Biochemist: A phenylalanine on a helix, touched by two binder loops, stands out at this site on the addiction module toxin RelE.

The target is: MFVLKPTNQFDKDIKLMKKRSAKNINLIKDFLFKLEIDGVSGIDKKHRPHKLVGNYKDNWEAHIKPDLLIIWFEITEEKEIILLRVGTHSDLF

The starting nanobody is: EVQLVESGGGVVQPGGSLRLSCAASGFTIEFYRMYWYRQAAGIERELIASINVGGNTAYVDSVKGRFTISRDNSENTMYLQMNSLRAEDTGLYYCAAVFLSGGSIPSGYKYWGQGTLVTVSS

Predicted complex (target, then binder):
């Protein structure tokens, strides 16, 4: 199992998502529980997890739903995941 | 400005009751497994109760049936109702938070409070 470590920005992103929609909060929780098990290897392919390129090299991105994105990086030898961002395309880019 | 703040401690007679609060600011407790610890003078900090993200609770034997942990995600606050208090319950009470399922206490905790003092004496 991985230890998930949210950044301060991720905590702020969650607060914003909670203000917008309780349904999105449950989707985020469900995704994160699965990510905790085996990292990206435990994520269903429907979420299209992929590594970002350029300045975000080694960062993963997935779609919890079409316009709800999550960005993290894995420290595989330590079994750690740093949660960076969650939100819509408009929130993140 | 991210913090946990405990309150509700005080001096109480044996058999009395207190309700502790742990208010969070700067993050939402809904994603956090929450804990109450206590520390008596000269003793290592003791885990006494926990409540997970799903609302499931656990207690050490010494407080079962007397203490009730609860959470109110809408108020971003956790509580500890303490009944039938005893002298051995005297100590500094801390709350702590770990993201989701958690890990070992010193390495897994993102947030700690500063504590609230409970004194049970006649």

How do they meet?

Structural biologist: Numbering each chain sequentially, the binder's CDR1 lies against target helices, CDR2 touches that phenylalanine, F33, and CDR3 spans helix and strand. All structures and binding effects here are computed predictions, not measurements.

Biochemist: Does the variant with F99->L, S107->E and K110->L in CDR3 lose or gain affinity?

Structural biologist: It loses much of its predicted affinity. Originally, F99 rests against target L4, P6, L32 and L83, while K110 bonds to target D11 and the P6 backbone. The variant cannot be placed reliably, so the cause is unclear.

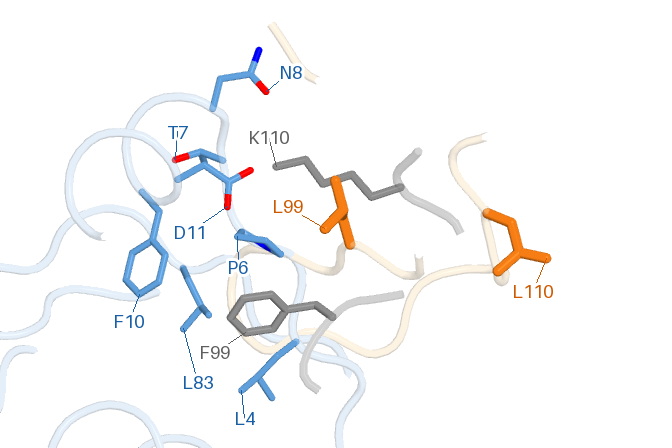
F99->L and K110->L overlaid on the earlier pose, with old side chains gray, new ones orange, and target residues including P6 and D11 blue. In every panel, a dashed line is a polar contact in that particular model; the text counts only contacts that most of the models share.

Biochemist: Does T28->V in CDR1 weaken or strengthen the association?

Structural biologist: It strengthens the modelled association and becomes the baseline. Threonine touches target I14; valine also reaches K15 and K18. Replacing a hydroxyl with a methyl probably suits the isoleucine and the lysines' hydrocarbon stems.

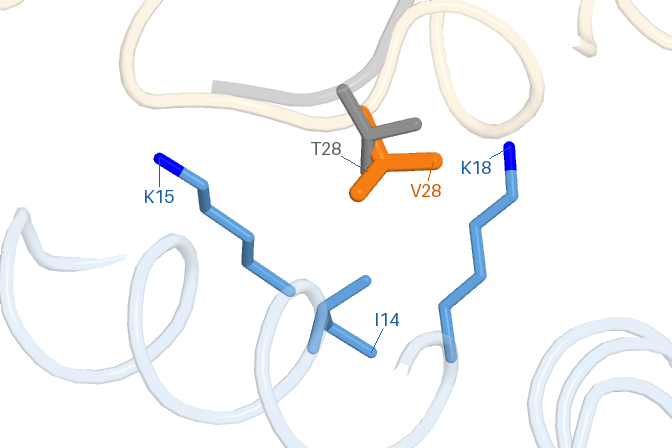
T28->V beside target I14, K15 and K18.

Biochemist: What would you expect V53->N in CDR2, with L100->V and G102->S in CDR3, to do to binding?

Structural biologist: I expect it to weaken greatly. Binder position 53 leaves target F33, and 100 leaves L32 and F33. Binder S102 gains a backbone hydrogen bond to target E36, but S101 loses its own. Lost hydrophobic contact may be the main cost.

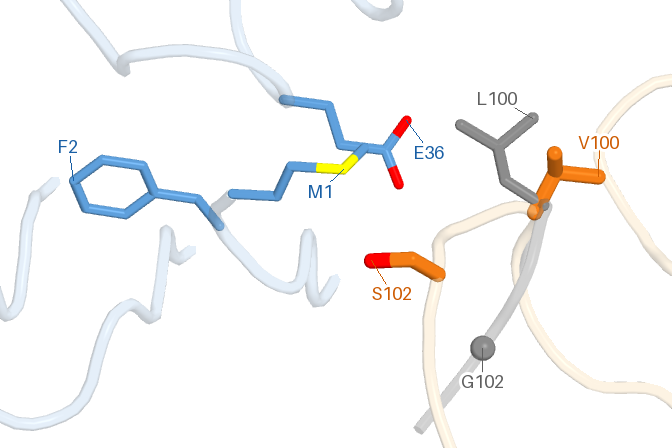
G102->S and L100->V near target M1, F2 and E36, with the old binder overlaid on the new pose.

Biochemist: Does F99->L alone weaken or strengthen binding?

Structural biologist: It weakens predicted binding. Leucine keeps target L4 and P6 but no longer reaches L32 or L83, suggesting that the larger ring fills this hydrophobic patch better in this baseline.

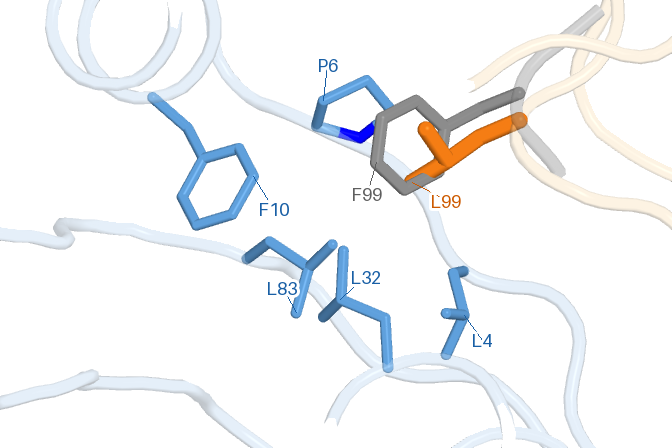
F99->L among target L4, P6, L32 and L83.

Biochemist: After F99->T, G103->Y and K110->L, how well does the nanobody bind?

Structural biologist: Far less well, by prediction, with no dependable pose. In the baseline's CDR3, G103 only grazes target V3 and K110 has no stable partner. Losing the binder's F99 ring is a plausible cause, though these edits aren't separated.

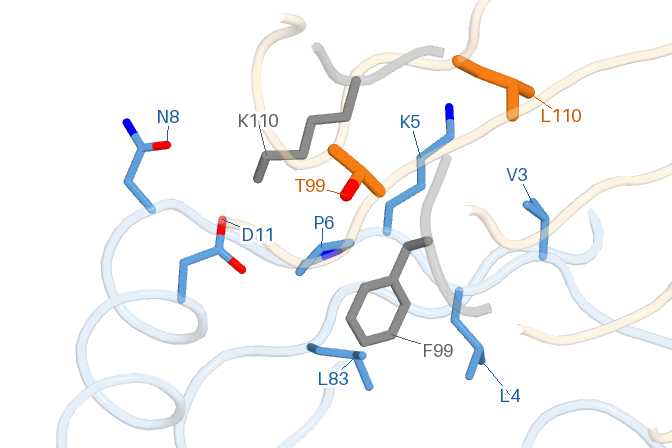
F99->T and K110->L near target L4, P6, D11 and L83.

Biochemist: Does the CDR1 variant E30->I gain or lose affinity?

Structural biologist: Its computed affinity falls sharply. Isoleucine still touches target I25 but cannot make glutamate's salt bridges to K18 and K29. These helix lysines appear to need a negative partner.

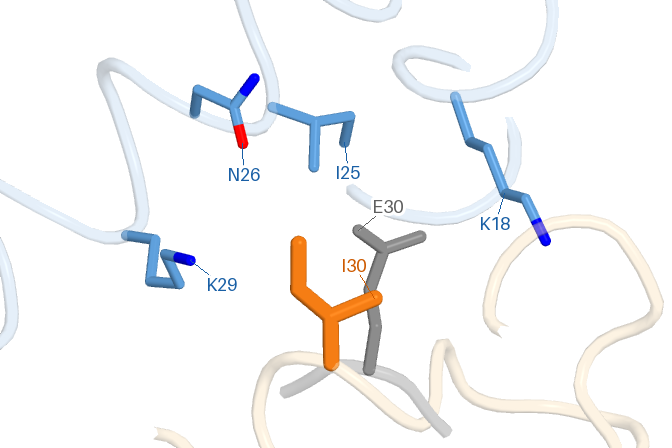
E30->I beside target K18, I25 and K29.

Biochemist: Do N52->S and G54->R in CDR2, plus I105->V in CDR3, weaken or strengthen the association?

Structural biologist: They strengthen it in the prediction, and all join the baseline. Unlike glycine, R54 lies against target F33; binder positions 52 and 105 make no lasting contact before or after. Arginine's flat, charged end suits aromatic rings, but the other edits could contribute indirectly.

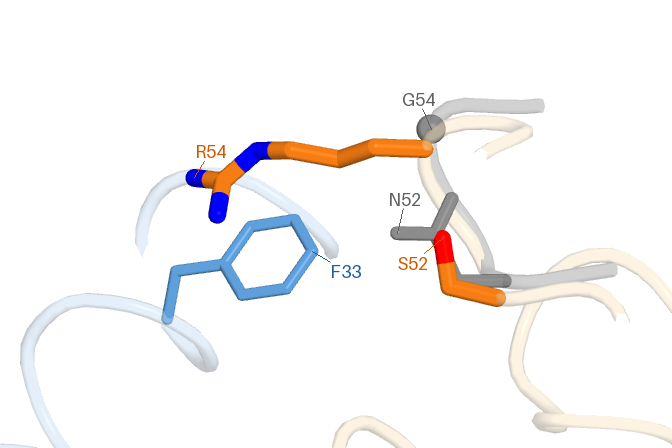
G54->R and N52->S with target F33.

Biochemist: What should F27->Y in CDR1, with L100->V and Y111->K in CDR3, do to binding strength?

Structural biologist: The expectation is weaker binding. Binder Y27 still touches target D11, but the hydrogen bond from Y111 and salt bridge from K110 to that aspartate disappear. Binder V100 trades target E36 for L4. The lost polar bonds may outweigh the new contacts.

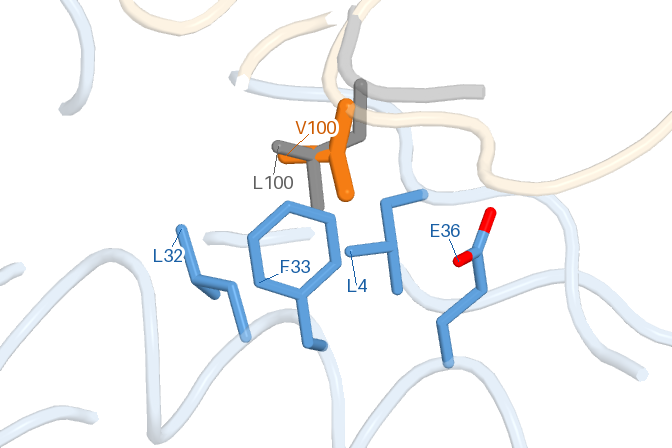
L100->V among target L4, L32, F33 and E36.

Biochemist: Do F99->A, L100->A and K110->L weaken or strengthen binding?

Structural biologist: They weaken modelled binding severely, leaving the pose uncertain. Alanines are probably too small to cover the patch around target L4, L32 and F33, and leucine cannot replace lysine's salt bridge to target D11.

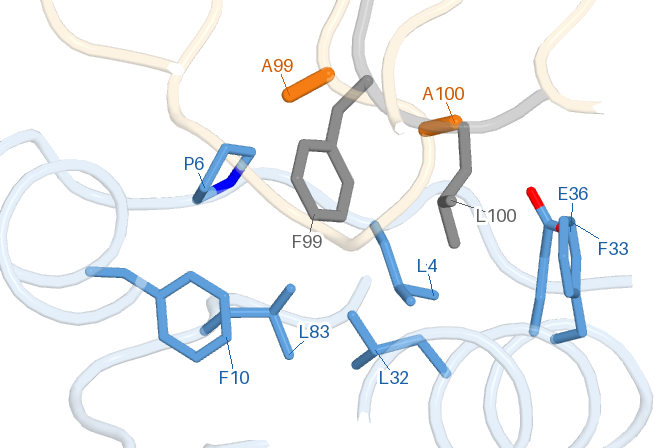
F99->A and L100->A overlaid on the earlier pose, near target L4, P6, L32 and F33.

Biochemist: After F99->L, L100->I and S107->E, how well does it bind?

Structural biologist: Better, the prediction says, making this the baseline. Binder L99 again gives up target L32 and L83, but I100 adds L4 while keeping L32, F33 and E36. Binder position 107 still has no stable partner.

Elsewhere, binder G102 gains a backbone hydrogen bond to target E36, and Y109 meets target V3 and E80, while K110 loses its bonds. Since F99->L alone weakens an earlier baseline in the predictions, its companions may compensate by resettling CDR3.

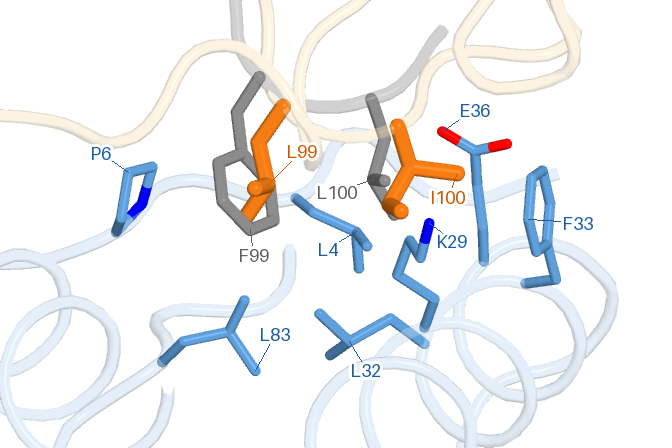
F99->L and L100->I among target L4, P6, L32, F33 and E36.

Biochemist: Does the F27->L variant lose or gain affinity?

Structural biologist: Neither; predicted affinity is about level, so the baseline keeps F27. Leucine only brushes target D11, where the ring rests, and binder Y111 loses its hydrogen bond there. Those contacts seem dispensable here.

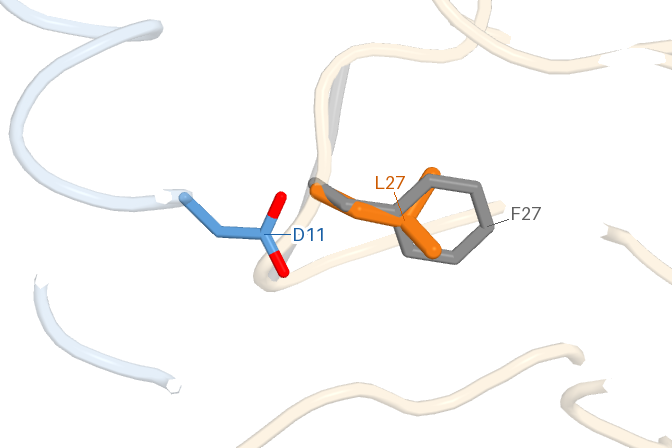
F27->L beside target D11.

Biochemist: Does F27->N weaken or strengthen the association?

Structural biologist: It greatly weakens the computed association. Position 27 leaves target D11 for a backbone hydrogen bond with K18. Binder V28 loses target K15 and K18, and binder Y32 loses its bond to D11. Since leucine is tolerated, a hydrophobic residue here may hold CDR1 in shape.

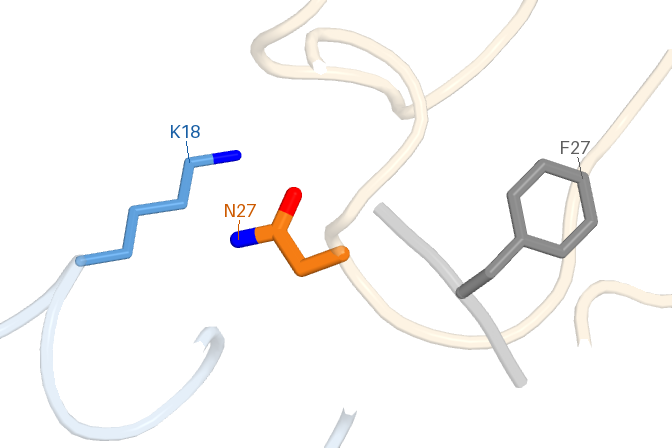
F27->N near target K18, with the old binder overlaid on the new pose.

Biochemist: What do you expect from S101->I in CDR3?

Structural biologist: I expect much weaker binding. Serine makes a backbone hydrogen bond to target E36. Bulky, branched isoleucine might disturb that approach, but there is no trustworthy pose to confirm it.

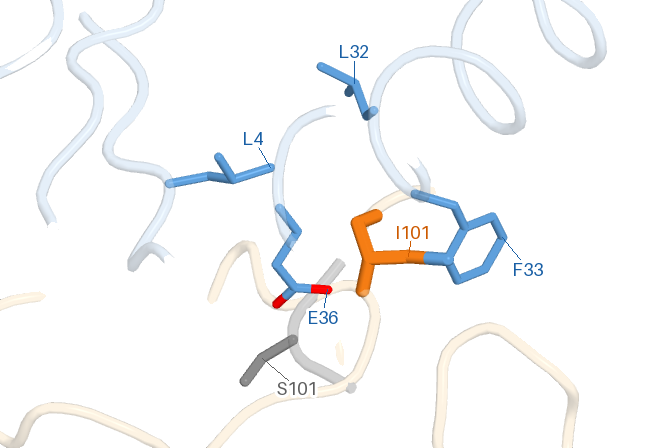
S101->I near target L4, L32, F33 and E36.

Biochemist: Do L99->P, I100->L and Y109->R weaken or strengthen binding?

Structural biologist: They weaken predicted binding drastically, and no clear pose emerges. In the baseline, L99 and I100 cover the target's hydrophobic patch, and Y109 lies against target V3 and E80. Proline could distort CDR3, though no single edit can be blamed.

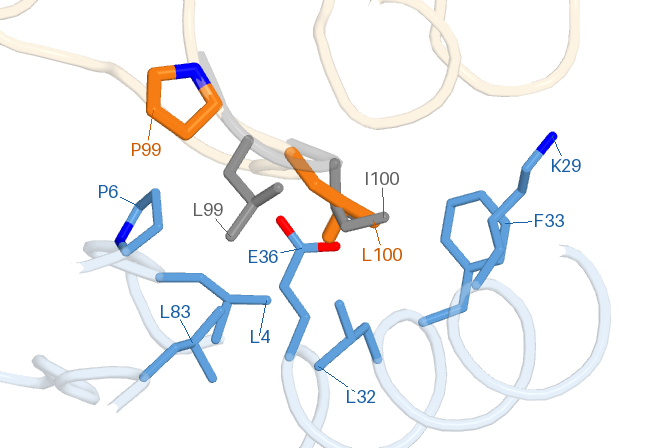
L99->P and I100->L near target L4, P6, L32 and F33.

Biochemist: After G26->R in CDR1, with S101->D and Y109->F, how well does it bind?

Structural biologist: Less well, as modelled. Binder R26 merely skims target D11, as glycine does, and K15. Binder D101 keeps the backbone bond but brings negative charge close to target E36. Without the hydroxyl, binder F109 loses target E80 and V3. Repulsion and lost anchoring may both matter.

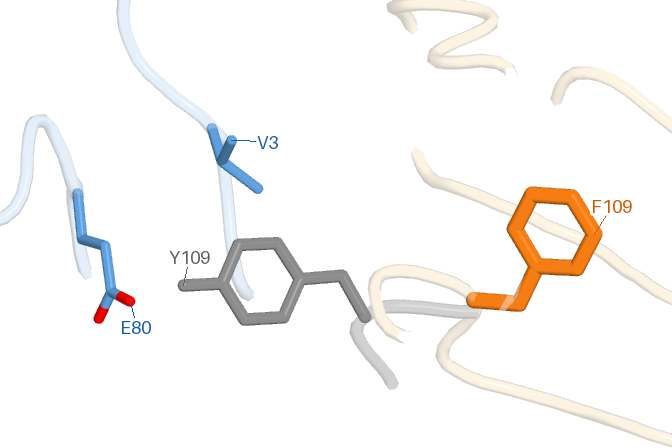
Y109->F with target V3 and E80.

Biochemist: Does the CDR1 variant F31->W lose or gain affinity?

Structural biologist: It suffers a large predicted loss. Phenylalanine nestles among target I14, I25, I28, K29 and L32. Tryptophan may be too big for that pocket, although its placement is unresolved.

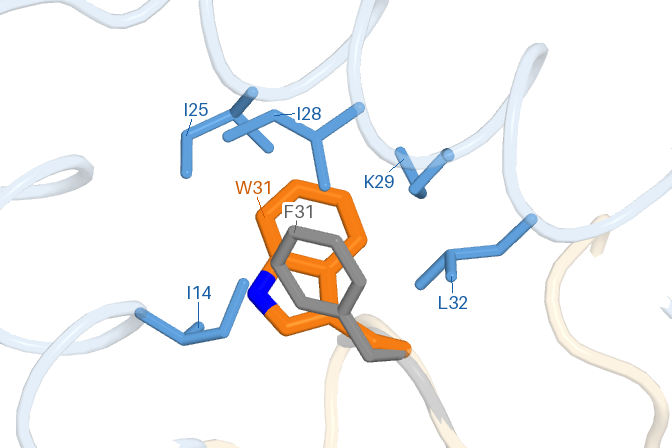
F31->W overlaid on the earlier pose, among target I14, I25, I28, K29 and L32.

Biochemist: Which design is best overall?

Structural biologist: The one carrying T28->V, N52->S, G54->R, F99->L, L100->I, I105->V and S107->E. It is predicted to bind far better than the start, with a confidently modelled interface.

Its sequence is: EVQLVESGGGVVQPGGSLRLSCAASGFVIEFYRMYWYRQAAGIERELIASISVRGNTAYVDSVKGRFTISRDNSENTMYLQMNSLRAEDTGLYYCAAVLISGGSVPEGYKYWGQGTLVTVSS

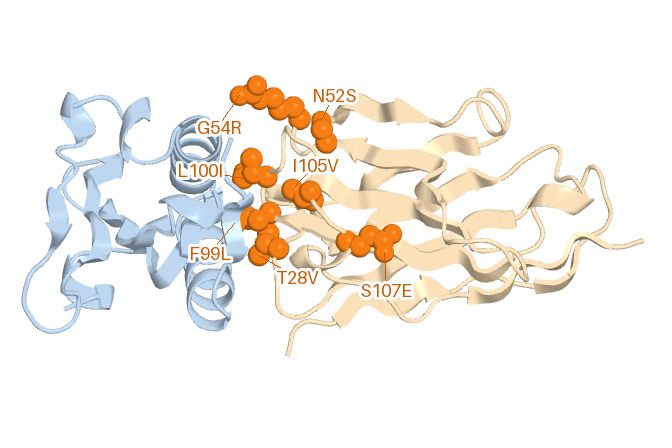
The final complex, with the target pale blue, the binder pale orange and side chains differing from the start as orange spheres.

Biochemist: What does this target want from a binder?

Structural biologist: In CDR1, the predictions favor phenylalanine at 31 for the helical pocket, glutamate at 30 between target K18 and K29, valine at 28 and a hydrophobic residue at 27. In CDR2, they favor a combination placing V53 and R54 against target F33. In CDR3, they favor substantial hydrophobic side chains at 99 and 100, judged together, small residues at 101 and 102 for backbone bonding with target E36, and tyrosine at 109 facing target V3 and E80.

They argue against enlarging binder F31, removing the charge at 30, or putting asparagine at 27 or isoleucine at 101. Less certainly, since the edits come in groups, they disfavor small side chains at 99 and 100 and an acid beside target E36.